User: The target is a YukD family type VII secretion protein from Ligilactobacillus.

Target sequence: MDEQLIRIGLKYAGTVYDLQVSKKTTLKLLAEQLGPALAVVNVNLPAKFELHLLNKALTLDENVPLQAYPLGNGDQFEVSVRKENDDDK

Starting nanobody, numbered sequentially along the chain: EVQLLESGGGEVQPGGSLRLSCAASGFTVGDSWMSWYRQAPGKQREWVSYIKSDGIIDYAESVKGRFTISRDNAKNTLYLQMSSLRAEDTAVYYCAKSDIAGVVGDITVMIHVWGQGTLVTVKP

The two are predicted to dock like this:
């Protein structure tokens, strides 16, 4: 069971949130679920955002499962809004 | 009401030992996922070790064989025995109560209650 799960950090607004996710998920699925997930802890993410992997030189396809990449427990992603244009109104 | 009070930090020489304590109140340590983290100057907080309610223990690779996490359920206290300390172990050490805040789809959201931290300094 633990081999299919990964603990990641999500950096948003200066805070790192600890999440446990399936390695079979994708960035696209994560992004769709993060808003409702963080609302559980009273955090309101922007309506549109991107996830960027921190501290590794990898480009992740949002539709490819995380298990296809060399990711491990403790890897961090940052919420970014500058590339979606919706934060400009 | 959940409170965590770390103690036991101080200065040590390389190769020395320290035992950190985390006195808990407002919850039962033995029923909880308890963790130690540390934050060195200028670095991000990093995970050191955990002990789950069922007694499963794990350690960061950098501390395996040198650090031992334990708990005393009668005293409601978490411990970190540190041995063979190195300059790279210098950090503020934090006790944490970890919990599941919720599950949404494939995401389990973890939440932590942090202690205030105790400073460990290993002299160069």
């Amino acid at each position: 069971m633990d081999e299919q799960l990964i603990r990641i950090g999500l950096k948003y607004a200066g805070t790192v949130y600890d999440l446990q996710v399936s390695k079979k998920t994708t960035l696209k699925l994560l992004a769709e679920q993060l808003g409702p997930a963080l609302a559980v802890v009273n955090v309101n993410l922007p309506a549109k955002f991107e996830l960027h992997l921190l501290n590794k030189a990898l480009t992740l396809d949002e539709n490819v499962p995380l298990q296809a990449y060399p990711l491990g427990n403790g890897d961090q992603f940052e919420v970014s809004v500058r590339k979606e244009n919706d934060d400009d109104k | 009401e959940v409170q965590l009070l770390e103690s036991g930090g101080g200065e040590v020489q390389p190769g020395g030992s320290l035992r950190l304590s985390c006195a808990a109140s407002g919850f039962t340590v033995g029923d909880s996922w308890m963790s130690w983290y540390r934050q060195a100057p200028g670095k991000q907080r990093e995970w050191v070790s955990y002990i789950k309610s069922d007694g499963i223990i794990d350690y960061a690779e950098s501390v395996k064989g040198r650090f031992t996490i334990s708990r005393d359920n009668a005293k409601n206290t978490l411990y970190l025995q540190m041995s063979s300390l190195r300059a790279e172990d210098t950090a503020v050490y934090y006790c944490a109560k970890s919990d599941i805040a919720g599950v949404v789809g494939d995401i389990t959201v973890m939440i932590h209650v942090w202690g205030q931290g105790t400073l460990v300094t290993v002299k160069p």

All structures and binding outcomes here are predictions, with no experiments behind them.

The first step is A101I, in the binder's CDR3, where A101 grazes target V40 and V41. What does it do to complex formation?

Advisor: Complex formation is predicted to be strongly disfavoured. No reliable binding pose emerges, possibly because branched isoleucine is too bulky beside those helix residues. The starting design remains the reference, the best so far, on which each change is made.

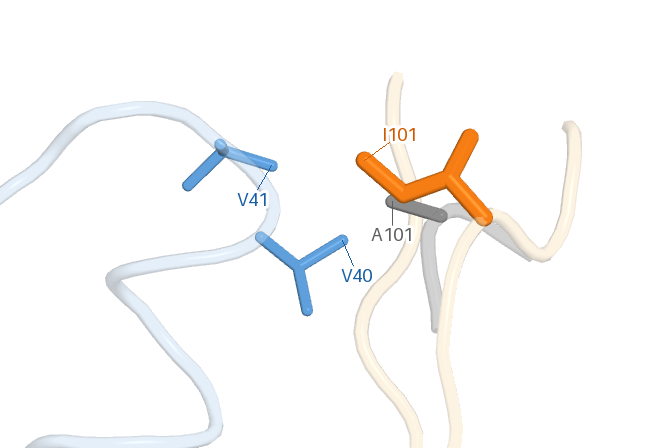
A101I beside target V40 and V41, with the old side chain gray, the new one orange and target residues blue. Here and below, any dashes link polar atoms that lie close in one sampled model; the text follows the consensus of the predictions, so the two can differ.

User: Binder T108 forms a backbone hydrogen bond with target Q20, and binder I111 brushes target V41. Following T108I/I111S, how does binding compare?

Advisor: It is predicted to bind comparably, so the reference stays. I108 keeps the bond and packs against Q20, while S111 has no lasting contact. Binder W33 and D58 gain contacts with target Q20 and N73, respectively. Gains and losses may cancel, but neither change is isolated.

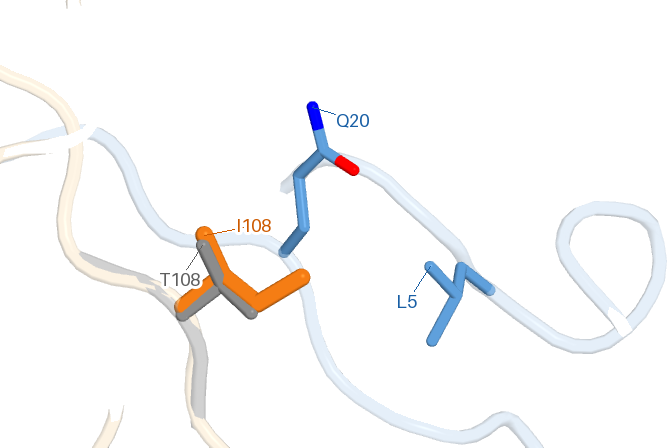
T108I with target L5 and Q20.

User: Binder A101 and G102 both lightly touch target V40, and A101 also V41. I need something at least as good as the reference. Does A101L/G102Q clear that bar?

Advisor: No, it is predicted to fall far short, with no convincing pose. Enlarging two small residues may crowd the helix, or the loop may need glycine's flexibility.

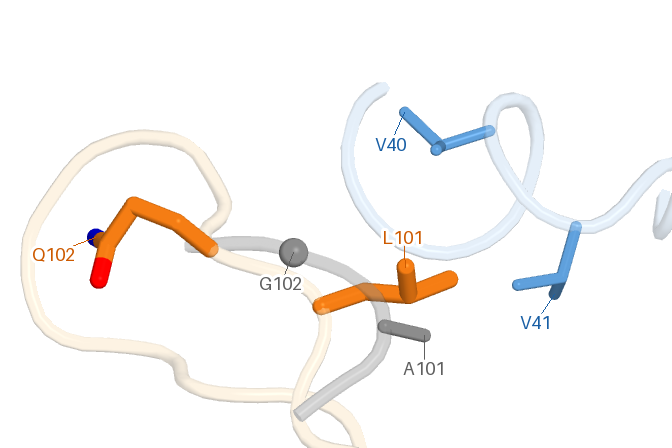
A101L/G102Q with target V40 and V41.

User: Binder V104 rests on target P36 and A37, and binder G105 skims target Q33. Does V104Y/G105D gain or lose affinity?

Advisor: Neither; predicted affinity is conserved, and the reference stands. Y104 covers target Q33, P36 and A37, D105 hydrogen-bonds to Q33, and binder V109 reaches target L38. However, binder D106 loses its bond to Q33, and binder I107 leaves target L19 and L34, which may offset the gains.

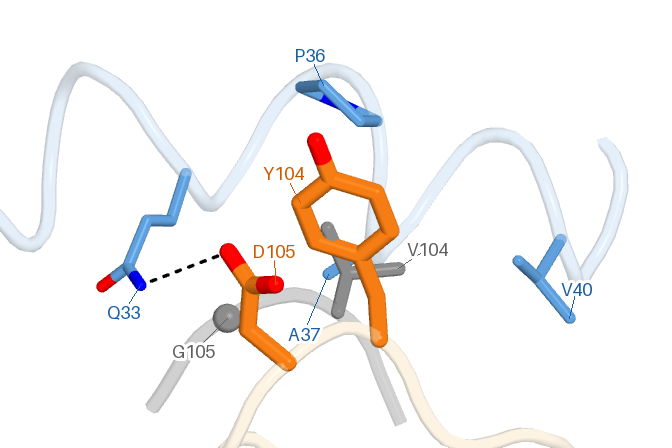
V104Y/G105D with target Q33, P36, A37 and V40.

User: Tighter or looser after G105N alone, at that same glancing contact with target Q33?

Advisor: Neither, really, in the prediction. N105 lies against Q33 and hydrogen-bonds to its backbone, and binder W47 meets target G74, but binder D106 again loses its bond to Q33. This looks like trading one bond for another, and the change is not kept.

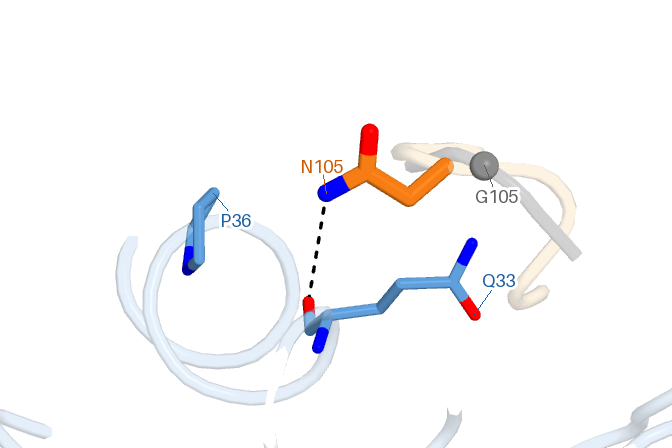
G105N with target Q33 and P36.

User: Binder I107 nestles among target L19, V21, L30, Q33, L34 and A37, while binder V104 covers target P36 and A37. Does V104W/I107S improve binding?

Advisor: No, it makes predicted binding much worse, leaving no dependable pose. Small, polar serine probably cannot fill that largely hydrophobic pocket, though the tryptophan could also contribute.

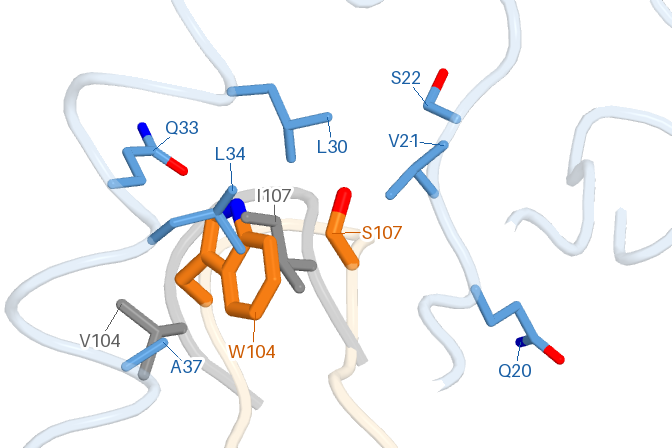
V104W/I107S with target residues including V21, L30, Q33, L34 and A37.

User: G105P puts a ring where the binder's glycine just reaches target Q33. What is the outcome for complex formation?

Advisor: It is predicted to be essentially unaffected, so glycine stays. Binder P105 and V104 pack against Q33, and binder D106 hydrogen-bonds to target S22 and T25, while binder V109 loses target V41. Position 105 seems tolerant, with little to gain from extra contacts.

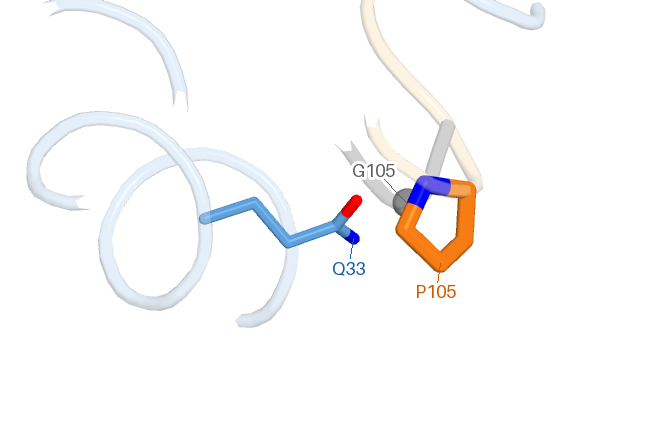
G105P with target Q33.

User: G105S/I107Y alters both that glycine beside target Q33 and the isoleucine in the hydrophobic pocket. How does it compare with the reference?

Advisor: It is predicted to bind far worse, and no trustworthy pose is found. Since position 105 accepts other residues, tyrosine is the likelier cause, perhaps being too large for the pocket and carrying a hydroxyl that is costly to bury.

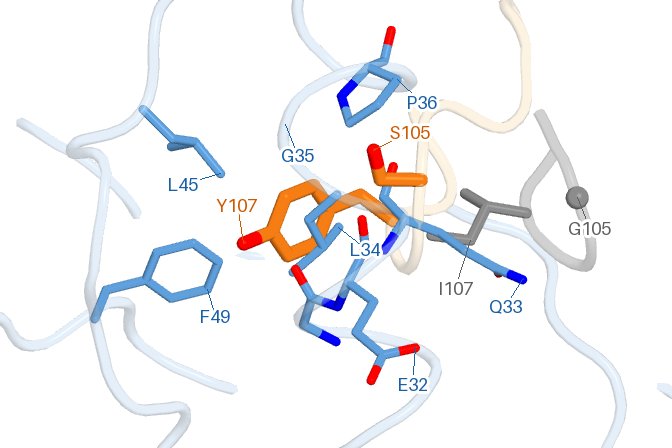
G105S/I107Y laid onto the earlier design's pose, with target residues including Q33, L34, L45 and F49.

User: Binder S98 has no stable target contact, while binder M110 lies against target D18 and shares a backbone hydrogen bond with it. Does S98D/M110L at least match the reference?

Advisor: Yes, and it is predicted to surpass it, becoming the new reference. D98 forms a salt bridge with target R7. L110 keeps both D18 contacts and also packs against R7, and binder S35 gains a hydrogen bond to R7. Surrounding this arginine with an opposite charge, a hydroxyl and a nonpolar surface plausibly explains the gain, though the two changes cannot be credited separately.

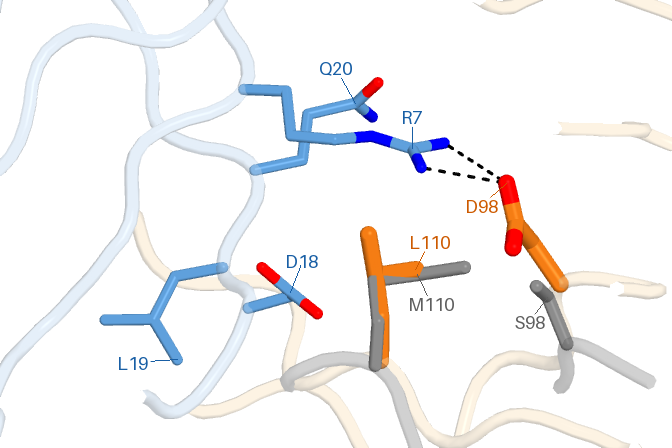
S98D/M110L with target R7, D18, L19 and Q20.

User: Binder H112 hydrogen-bonds to target D18 and rests against it. Does H112R gain or lose affinity?

Advisor: It loses a great deal of predicted affinity. R112 still touches D18, but the hydrogen bond is gone and no salt bridge replaces it. Arginine may be too long to align with the carboxylate, so an opposite charge alone seems insufficient.

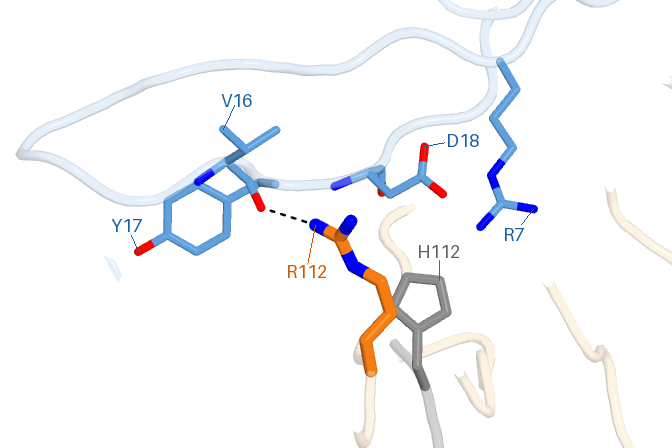
H112R with target R7, V16, Y17 and D18.

User: Tighter or looser after I107L, in the pocket lined by target L19, V21, L30, Q33, L34 and A37?

Advisor: Looser, by prediction. L107 keeps the other pocket contacts but misses V21. The hydrogen bond to target Q33 passes from binder D106 to V104, and binder V109 swaps target V41 for L38. Leucine matches isoleucine in size, so the pocket appears sensitive to where the side chain branches.

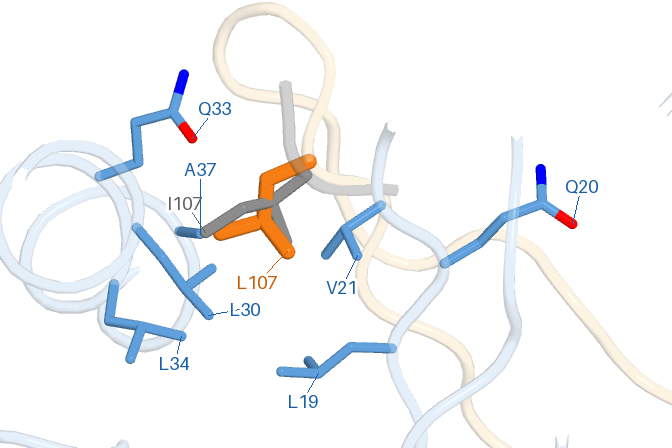
I107L with target residues including L19, V21, L30 and L34.

User: Binder A101 grazes target V40 and V41, and binder I111 grazes V41 too. Does A101L/I111R improve binding?

Advisor: No, it makes modelled binding worse. L101 now packs against V41, but binder V109 loses that contact, and R111 finds no steady partner. Leucine may displace V109, consistent with the earlier losses on enlarging position 101, although arginine could share the blame.

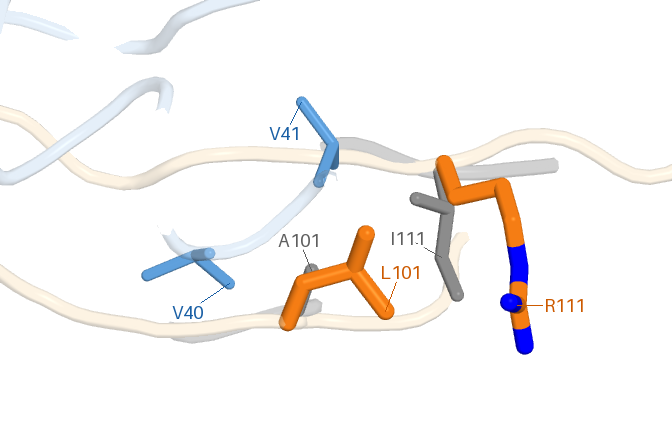
A101L/I111R with target V40 and V41.

User: Binder L110 contacts target R7 and D18 and bonds to the D18 backbone. Predict the effect of L110W on complex formation.

Advisor: Complex formation is predicted to be disfavoured. W110 retains those contacts and adds target Q20, yet binder S35 loses its hydrogen bond to R7. The large ring may disturb the arrangement around the arginine.

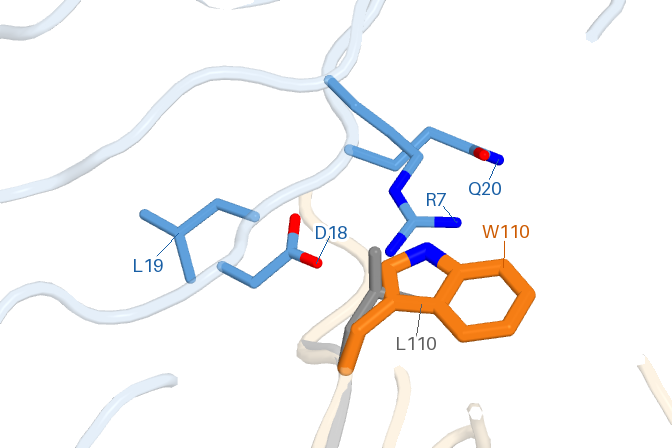
L110W with target R7, D18, L19 and Q20.

User: Binder S35, in CDR1, supplies that hydrogen bond to target R7. How does S35Q compare with the reference?

Advisor: It is expected to bind far worse. Q35 makes no lasting target contact, binder Y50 loses target R7, and binder W47 loses target N73. The longer side chain probably does not fit where serine does, unsettling its neighbours.

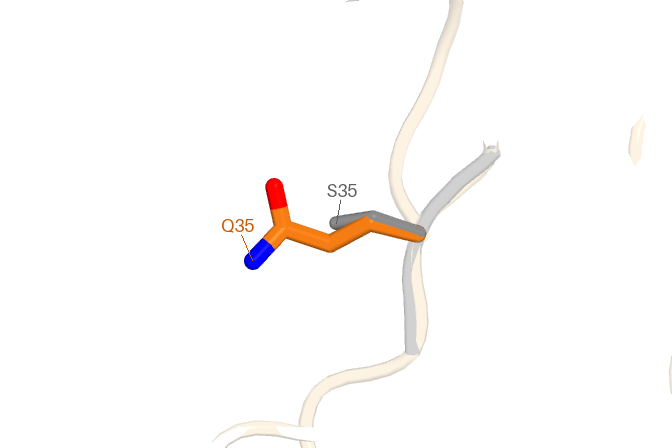
S35Q, with the old binder laid onto the new pose and no target residue near enough to draw.

User: Binder D98 holds the salt bridge to target R7. Is D98W at least as good as the reference?

Advisor: No, the prediction puts it far below. Binder W98 and W33 both lie against R7, but the salt bridge disappears, as do the R7 contacts of binder S35 and Y50. Aromatic packing apparently cannot replace this charged and polar network.

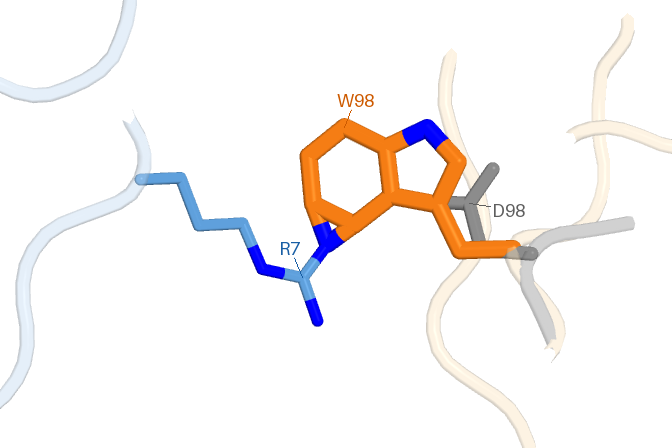
D98W with target R7.

User: Binder V109 sits against target L19, A37 and V41. Does V109W gain or lose affinity?

Advisor: It loses predicted affinity by a wide margin. W109 keeps L19 and A37 and reaches target Y17 and L38, but gives up V41. The contacts alone do not explain so large a drop; the ring may strain the loop's fit.

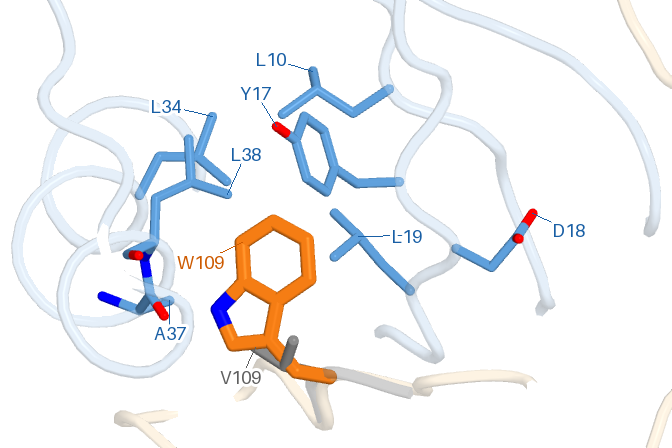
V109W with target residues including Y17, L19, A37 and L38.

User: Tighter or looser after I107D, where the binder's isoleucine sits among target L19, V21, L30 and L34?

Advisor: Much looser, as computed, with no credible pose. Burying a carboxylate among nonpolar side chains costs its hydration and offers no countercharge, which is the likely problem.

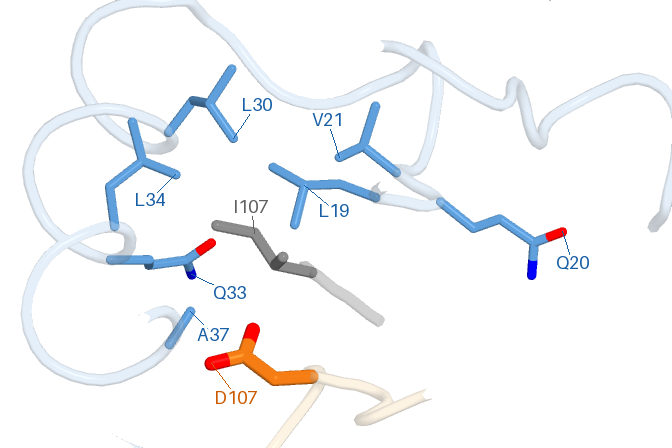
I107D laid onto the earlier design's pose, with target residues including L19, V21, L30 and L34.

User: In the current reference, binder T108 both packs against target Q20 and bonds to its backbone. Does T108L improve binding?

Advisor: Yes, predicted binding improves, and this becomes the reference. L108 keeps both interactions, while binder L110 gains contact with target L19. Leucine may seat this stretch better along the target strand. Isoleucine brings no gain in the earlier step, but it branches differently and comes with I111S on another reference.

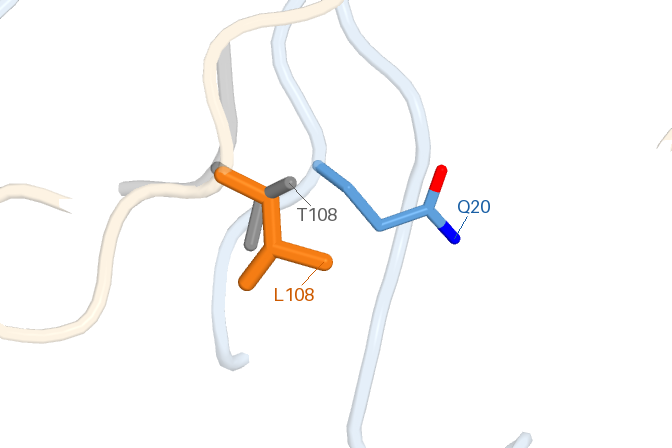
T108L with target Q20.

User: Binder W33, in CDR1, leans on target Q20. What does W33D do to complex formation?

Advisor: Complex formation is predicted to be favoured, and the change is kept. D33 has no steady target contact, so the contacts do not explain the gain. Removing bulk near Q20 or adding negative charge in the vicinity of target R7 might help.

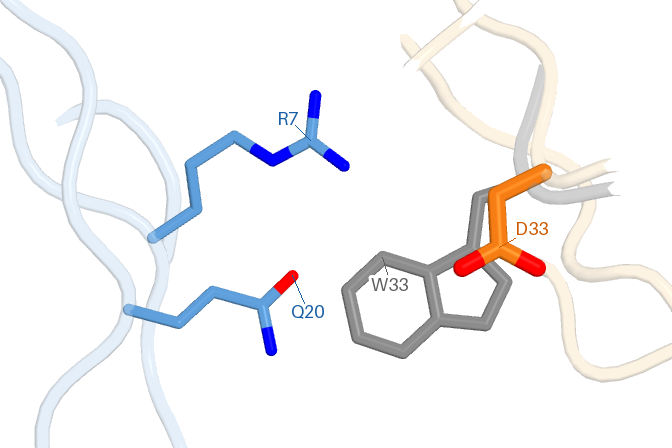
W33D with target R7 and Q20.

User: Which design is best overall?

Advisor: The one carrying W33D/S98D/T108L/M110L, which has a confidently modelled interface and is predicted to bind far better than the start.

Its sequence: EVQLLESGGGEVQPGGSLRLSCAASGFTVGDSDMSWYRQAPGKQREWVSYIKSDGIIDYAESVKGRFTISRDNAKNTLYLQMSSLRAEDTAVYYCAKDDIAGVVGDILVLIHVWGQGTLVTVKP

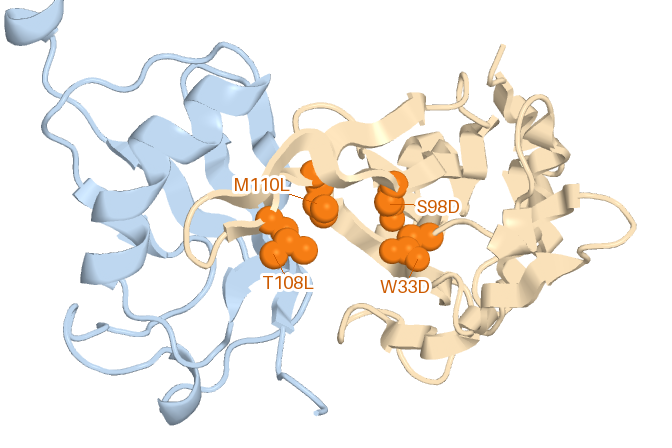
The whole final complex, with the target pale blue, the binder pale orange and side chains differing from the start as orange spheres.

User: What does this target want from a binder?

Advisor: The predictions favour a CDR3 that pairs with the target strand, through backbone bonds from binder 108 and 110 to target Q20 and D18, with leucine at both positions in the best design. Binder I107 fills the pocket between strand and helix, and compact V109 covers target L19 and A37.

They also favour short polar partners for the target's charges: binder D98 and S35 for target R7, and binder H112 for target D18. Binder Y37 bonds to both, and binder W47, Y50 and D58 meet target N73, though no step varies those four. Aspartate is preferred to tryptophan at binder 33, while 104 and 105 tolerate some variety without gain.

They disfavour replacing binder I107, even with leucine, along with tryptophan at 98, 109 or 110, glutamine at 35, arginine at 112, and every tested variant that enlarges A101.